Researcher: This site on a GDSL family lipase from Cyanophyceae mixes exposed hydrophobic side chains with glycine-rich loops. How does a minibinder cover the greasy patches while satisfying the polar backbone between them?

The target: MVALVAPMQSSNTVQISHQVNQLYVFGDSLSDVGNVLQATGGAYPPSPPYFQGRYSNGSVWVEYLASNLGLTPKQNTNFAYGGATTGSASINGVPGLLAQVQSFTKAHRDINPNALYVLWGGANDYLHGATTNSTLSSENLSRAVQFLSKAGAKKILVANLPDLGKLPSTNNSSYSSALSSLTAAHNLSLAKSLDVLKQELGSDTQIIELDVYSLYQQAITDPAKFGLTNVTSACLNNAASCNNPNKFLFWDGIHPTTAAHQILAKTALKALKTKLSLPPRSELLR

The starting binder: MLYYEIVREEGDYVVLEVTDIANPEKKAEKKSKLEGDRLTLTFRKDDPTFSSPKAEEIEFTLRRTPFGPLYYGRRVSDGKPLPNFI

Backbone model:
Amino acid sequence: MVALVAPMQSSNTVQISHQVNQLYVFGDSLSDVGNVLQATGGAYPPSPPYFQGRYSNGSVWVEYLASNLGLTPKQNTNFAYGGATTGSASINGVPGLLAQVQSFTKAHRDINPNALYVLWGGANDYLHGATTNSTLSSENLSRAVQFLSKAGAKKILVANLPDLGKLPSTNNSSYSSALSSLTAAHNLSLAKSLDVLKQELGSDTQIIELDVYSLYQQAITDPAKFGLTNVTSACLNNAASCNNPNKFLFWDGIHPTTAAHQILAKTALKALKTKLSLPPRSELLR
Amino acid sequence: MLYYEIVREEGDYVVLEVTDIANPEKKAEKKSKLEGDRLTLTFRKDDPTFSSPKAEEIEFTLRRTPFGPLYYGRRVSDGKPLPNFI
Repeated sequence: MVALVAPMQSSNTVQISHQVNQLYVFGDSLSDVGNVLQATGGAYPPSPPYFQGRYSNGSVWVEYLASNLGLTPKQNTNFAYGGATTGSASINGVPGLLAQVQSFTKAHRDINPNALYVLWGGANDYLHGATTNSTLSSENLSRAVQFLSKAGAKKILVANLPDLGKLPSTNNSSYSSALSSLTAAHNLSLAKSLDVLKQELGSDTQIIELDVYSLYQQAITDPAKFGLTNVTSACLNNAASCNNPNKFLFWDGIHPTTAAHQILAKTALKALKTKLSLPPRSELLR
Repeated sequence: MLYYEIVREEGDYVVLEVTDIANPEKKAEKKSKLEGDRLTLTFRKDDPTFSSPKAEEIEFTLRRTPFGPLYYGRRVSDGKPLPNFI
């Protein structure tokens, strides 16, 4: 019998596991693994058709990412709440992403420098109609990064937004175009803000950008490349075709399937391997 | 898909702002009496803001959280939970 463990211990996987021993997750329904379910005493989101407090038909991307990094569930702490905006306010009983980060950094004297801190938010800021100001939402995300860095975070992953005009709930609306424009403005403002932070925070804090926008555009343009056959409709509301949810990008009108979450996690792992394989600036000075 | 936010209380009534996430400028206020931890919103088939093939009633349940009241809904006609979020 041949031991298959040796081929699977690739140096890249081992290197990242030594660099990252914990995930801390902040955001909204795209990353929530049960916080709203707990807050509602097990009532929401309903299961079925949602999976055990996820806003999907299975695990979400941060769970697949943790698994791909060799982390146990205890090494994946999640503060994300479905419905969260990027802000510091709590709306409808849901703390915004910045509020989640502020609460976390207040509760911890020194945070884990070997953890990966994961931020993904902003869709609700626009889909709820709370703002059309892309600089406000990107500033909230930038401030969240600053709070984590000041508290000692060394590795921070920040995701941008998929095209909000191209979701099943939005793609046939007269406002599809306006949502697409808001998305583009948000992603541009975020990228500029993160570039400024990279200069201000120096080599001791690595900001890794996850380009969700480009991934969704690739999946929409060439779905077969990703094993998908439907990238425009929600599986939940398509009873005849919902027998194959792994072929759908979307589970409901705004949330991806667990299959799409796996694709997101692979993209995130690739971004981490690329960024974290470079030596730190302090190493270059030696 | 619809987003619901409590915007004020008026005596025994709660006013919710309802937003169509596909067209976030489409907003309407719905008013309902809060009875215990329940309230009900009615959507008529001729609702000018929200397309519906037929009249619907949505019953919301309130749960207290450290961050304020959270509401989640079910459709009265068939008892099914809404496949949405708050």

Modeller: Every structure and binding change here is computed, not measured. Each variant is compared with its parent, the best design so far.

Researcher: Binder Glu5 packs against target Ile91 and Asn92, Pro69 shares a backbone hydrogen bond with target Gly93, and Pro83 grazes target Tyr44 and Tyr50. Are E5T, P69Q and P83V expected to increase affinity?

Modeller: No; little change is expected, so the parent stays. Gln69 keeps the backbone bond and Val83 meets target Tyr50, but Thr5 loses steady contact. Gains and losses may cancel.

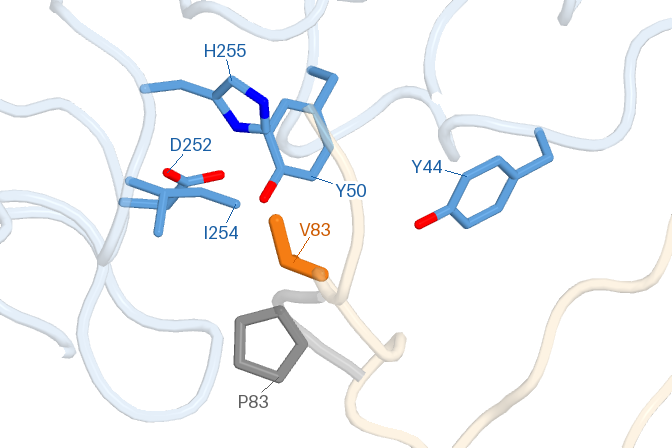
P83V near target Tyr44 and Tyr50, with the old side chain gray, the new orange and the target blue. Here and below, any dashes link polar atoms that lie close in one sampled model; the text goes by what most predictions agree on, which may be fewer bonds.

Researcher: Binder Ala22's backbone bonds to target Ser173, and Tyr72 lies against target Thr40, Ala43 and Tyr44. A22T with Y72F: keep or toss?

Modeller: Toss; predicted binding worsens sharply, with no reliable pose. Branching at 22 or losing the hydroxyl at 72 could be responsible.

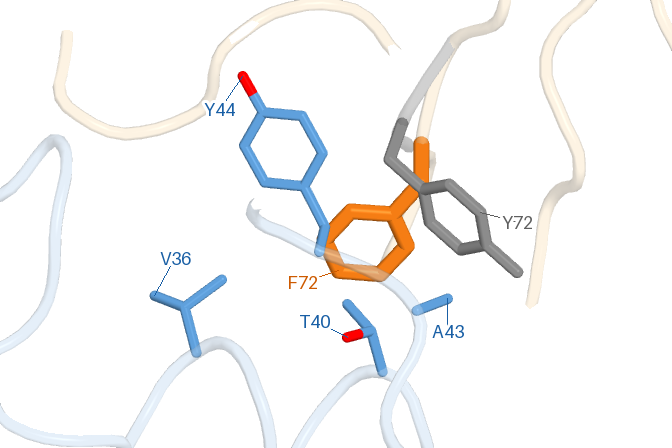
Y72F overlaid near target Thr40, Ala43 and Tyr44.

Researcher: Binder Tyr4's backbone bonds to target Asn92, which Glu5 also touches. Do Y4F, E5D and A22L, at the Ser173 contact, cost us anything?

Modeller: Yes, much predicted binding is lost, and placement becomes uncertain. Leucine might crowd alanine's space, but the substitutions are not separated.

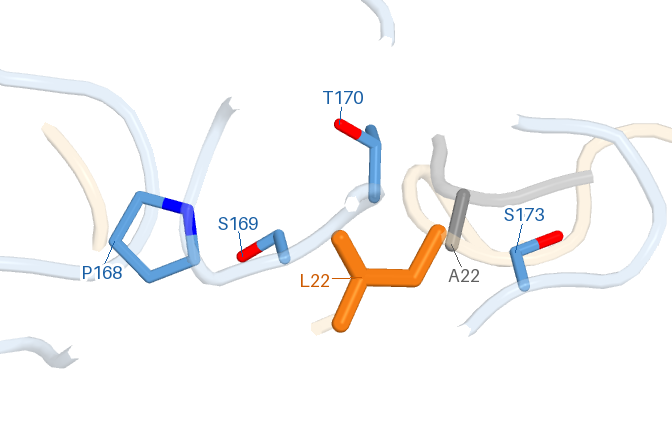
A22L overlaid near target Ser169 and Ser173.

Researcher: Binder Glu25 packs against and hydrogen-bonds to target Tyr175, while Pro81 rests on target Pro46. Do E25D and P81E help or hurt?

Modeller: They hurt badly in the prediction, leaving no dependable pose. Aspartate may fall short of the tyrosine, and glutamate brings charge to a nonpolar contact.

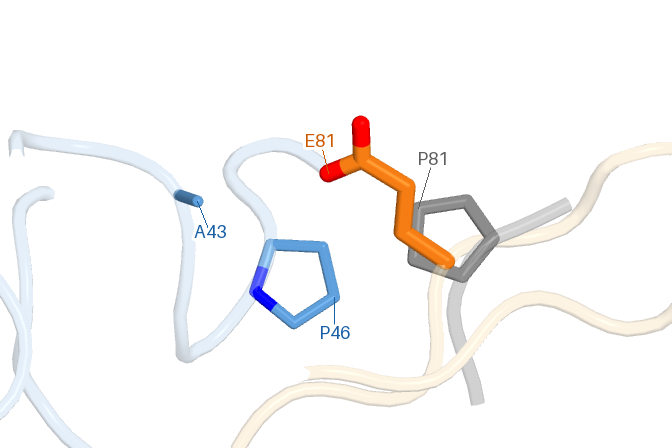
P81E overlaid near target Ala43 and Pro46.

Researcher: Binder Ile6 brushes target Asn92, and Thr65 hydrogen-bonds to target Gly93's backbone. Sort I6S with T65M: stronger, weaker or no change.

Modeller: Much weaker, as modelled, without a trustworthy pose. Methionine lacks threonine's hydroxyl, and serine may destabilize the binder's first strand.

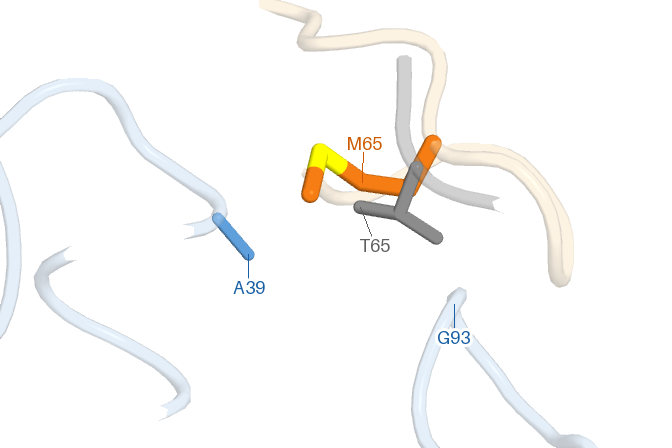
T65M overlaid near target Ala39 and Gly93.

Researcher: Binder Phe67 covers target Gly93 and Pro95, Leu70 touches target Thr40, and Glu25 holds target Tyr175. Should E25N, F67T and L70W raise affinity?

Modeller: No; a large decrease is expected, and the pose is unresolved. Tryptophan may be too bulky against the target helix, though two other contact residues also change.

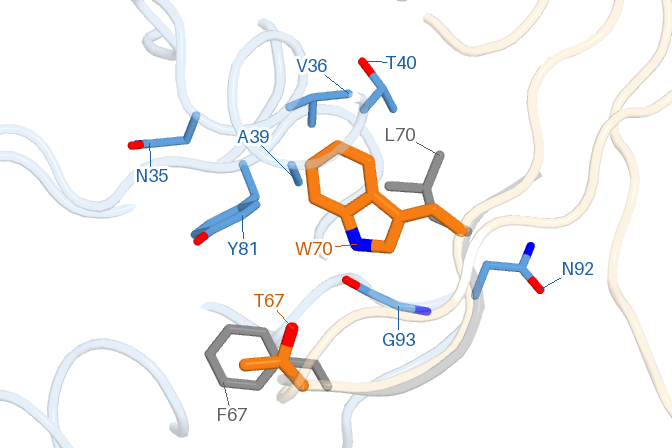
L70W and F67T overlaid near target Thr40 and Gly93.

Researcher: Binder Tyr3 leans on target His128, and Ile21 on target Leu127, Ser169 and Ile254. Y3F and I21V, with Y72F at the Thr40 patch: keep or toss?

Modeller: Toss; predicted binding falls steeply, with no convincing pose. Each substitution trims a contacting side chain. Y72F now features in two large losses, though never alone.

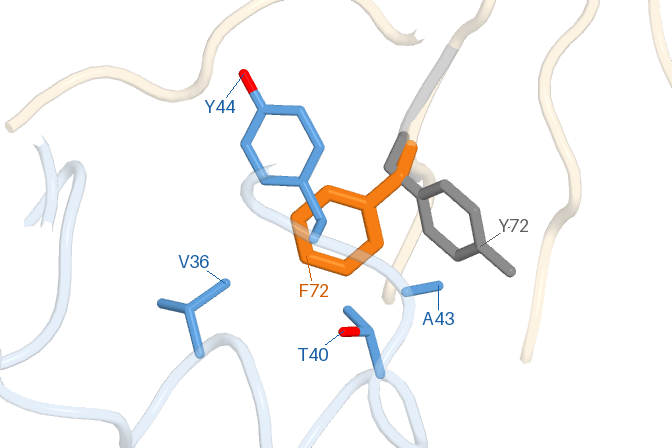
Y72F overlaid near target Val36, Thr40 and Tyr44.

Researcher: Binder Asn84's backbone bonds to target Tyr44, and Tyr3 meets target His128. Do Y3T and N84R cost anything?

Modeller: Yes, predicted binding drops. Arg84 keeps its bond and adds packing on target Tyr44 and Tyr55, plus a bond to target Asn92's backbone. Thr3 still touches the histidine, but binder Tyr4 and Glu5 let go of Asn92. The first strand's looser grip may outweigh arginine's additions.

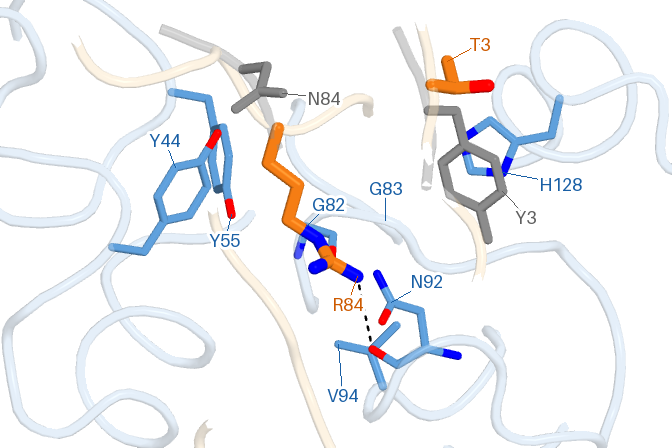
N84R and Y3T with target Tyr44, Tyr55, Asn92 and His128.

Researcher: Binder Asn84 and Phe85 both bond to target Tyr44 through their backbones, with Phe85 also packing there, while Ile21 touches target Leu127. Do I21V, N84I and F85P help or hurt?

Modeller: They are predicted to hurt greatly, and no pose is credible. Proline removes an aromatic ring and a backbone NH, a plausible but unproven cause.

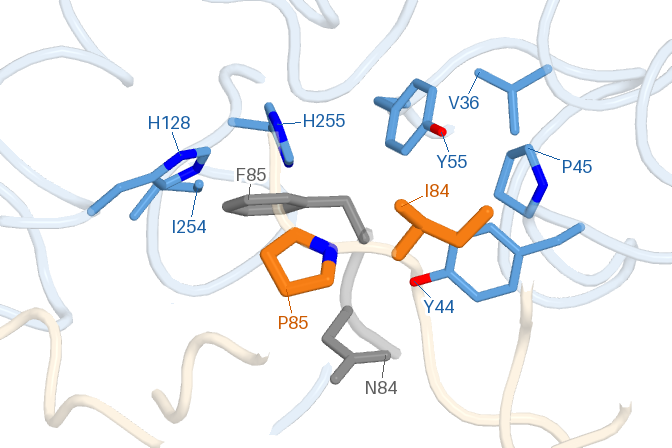
N84I and F85P overlaid near target Tyr44 and Tyr55.

Researcher: Binder Phe67 sits on target Gly93 and Pro95, and Pro81 on target Pro46. Which bin for F67N with P81M?

Modeller: Stronger, by prediction, and this becomes the parent. Asn67 keeps both contacts, while Met81 spans target Pro46 and Tyr44. Its longer nonpolar chain may help, although neither substitution is isolated. Binder Thr65's hydrogen bond disappears, so it seems dispensable.

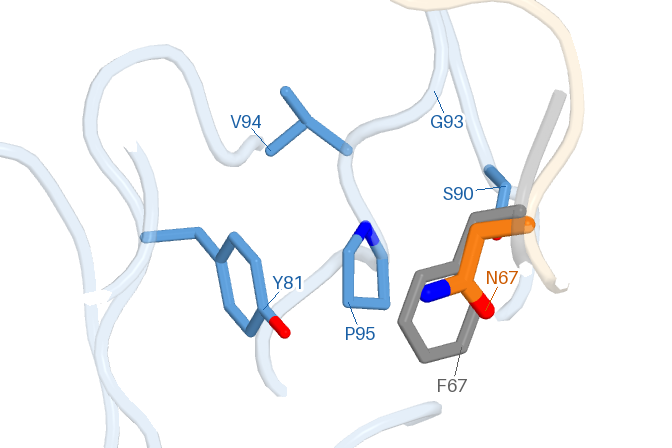
F67N beside target Gly93 and Pro95.

Researcher: In this parent, binder Tyr3 packs on target His128 and hydrogen-bonds to it and Asn92. Glu5 touches target Ile91 and Asn92, and Tyr71 touches the same asparagine. Are Y3F, E5K and Y71L expected to increase affinity?

Modeller: Yes, an increase is expected, and all three carry forward. Phe3 retains the histidine packing without the hydrogen bonds, Lys5 rests on target Ile91, and Leu71 only skims target Asn92. Those contacts don't explain the gain, but they suggest the earlier loss involving Y3F came from its companions or context.

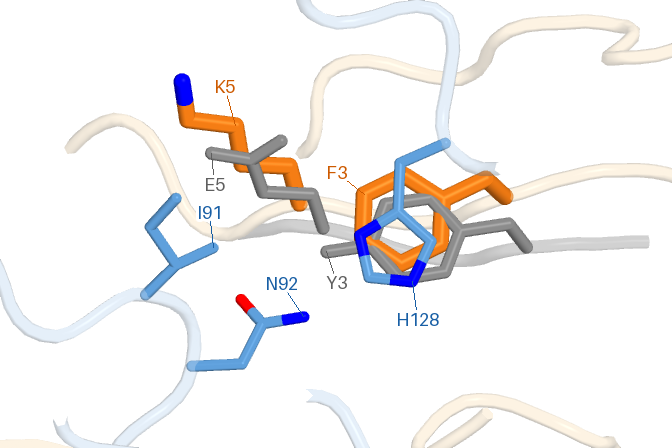
Y3F and E5K with target Ile91, Asn92 and His128.

Researcher: Binder Phe3 contacts target His128, and Arg63 contacts target Thr40. F3S with R63M: keep or toss?

Modeller: Toss; modelled binding is far worse and the pose uncertain. Serine offers little packing surface, and methionine lacks arginine's hydrogen-bond donors. Either could matter.

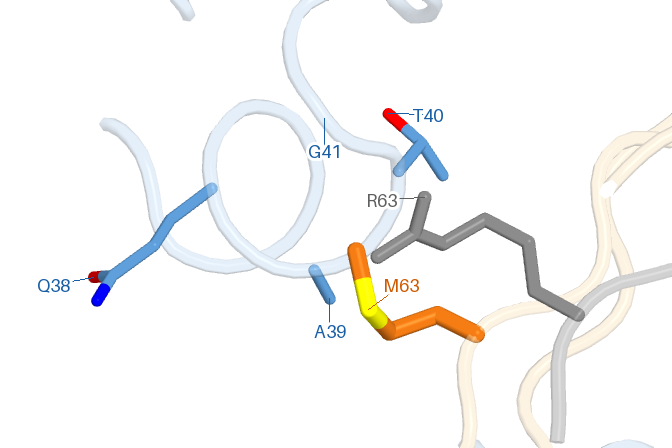
R63M beside target Ala39 and Thr40.

Researcher: With binder Phe3 on target His128 and Lys5 on target Ile91, do F3L and K5R cost us anything?

Modeller: Yes, binding is predicted to weaken. Both new residues keep their partners, but binder Phe85 loses target Gly82 and Val94. A flat ring may seat against histidine better than leucine does, though arginine could contribute.

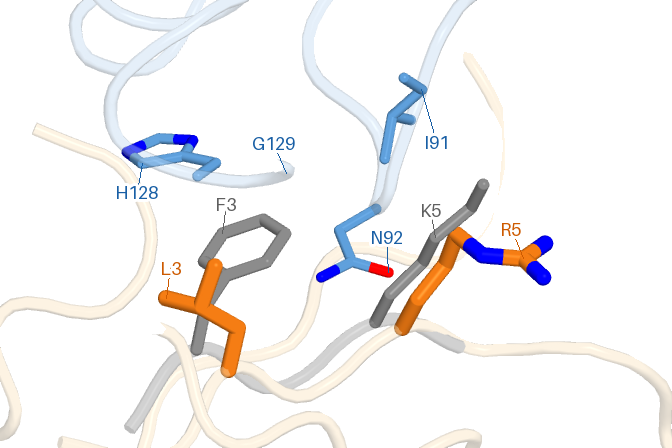
K5R and F3L with target Ile91 and His128.

Researcher: Binder Ile86 packs against target His128, Ile254 and His255, and its backbone bonds to target Asn124. Phe3 shares His128, and Asn67 meets target Gly93 and Pro95. Do F3T, N67L and I86N help or hurt?

Modeller: They hurt severely in the model, which finds no secure pose. Both His128 partners become smaller or more polar, which may undo that cluster.

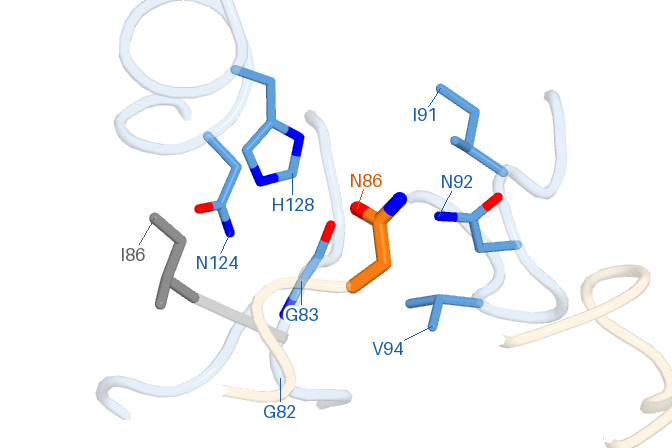
I86N overlaid near target Asn124 and His128.

Researcher: Binder Leu82 grazes target Tyr44. Phe85 packs among target Val36, Tyr44, Tyr55, Gly82 and Val94, with a backbone bond to target Gly83. Where do you sort L82V with F85Y?

Modeller: Under stronger predicted binding, so both are kept. Val82 remains peripheral, while Tyr85 trades those contacts for a backbone hydrogen bond to target Tyr55. The tail seems to rearrange, but the contacts don't account for the improvement.

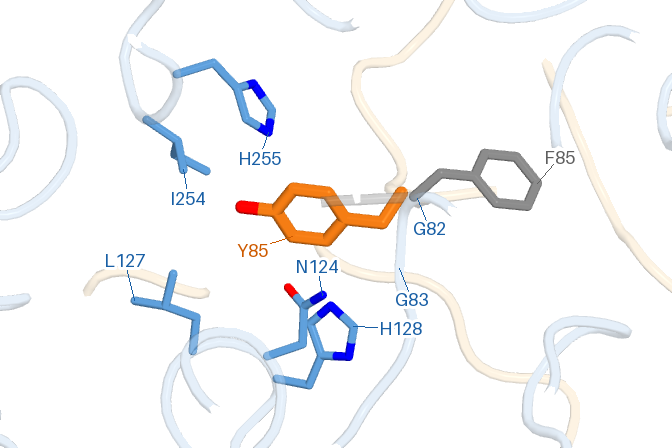
F85Y near target Gly82, Gly83 and His128.

Researcher: Which design comes out best?

Modeller: That last variant, carrying Y3F, E5K, F67N, Y71L, P81M, L82V and F85Y. Its interface is confidently modelled, and its predicted binding far exceeds the starting binder's.

The final sequence: MLFYKIVREEGDYVVLEVTDIANPEKKAEKKSKLEGDRLTLTFRKDDPTFSSPKAEEIEFTLRRTPNGPLLYGRRVSDGKMVPNYI

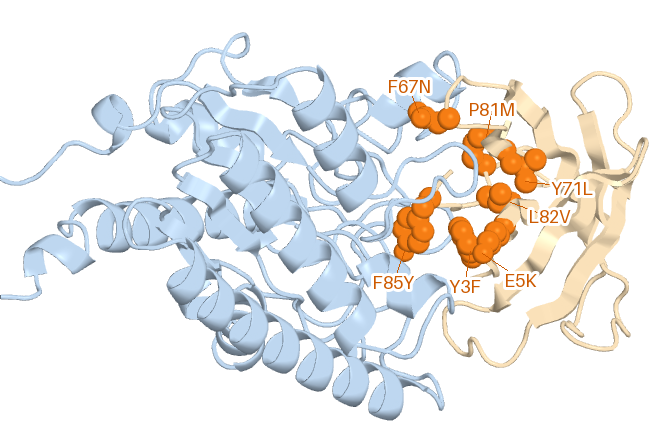
The final complex, with the target pale blue, the binder pale orange and substituted side chains as orange spheres.

Researcher: What does this target want from a binder?

Modeller: The predictions favor an aromatic ring at binder position 3 against target His128, and backbone hydrogen bonds from positions 4 and 6 to target Asn92, 69 to target Gly93, and 22 to target Ser173. They favor nonpolar packing from Ile21 on target Leu127, Leu70 and Tyr72 around target Thr40, and Met81 across target Tyr44 and Pro46. Long side chains serve at binder Lys5, Glu25 and Arg63, reaching target Ile91, Tyr175 and Thr40 respectively. Asparagine suffices at 67, and 85 accepts phenylalanine or tyrosine.

They disfavor dropping the ring at 3, shortening 21 or 25, enlarging 22 or 70, removing Tyr72's hydroxyl, and placing glutamate at 81, proline at 85 or asparagine at 86. Because substitutions always come in groups, each of these preferences is an inference.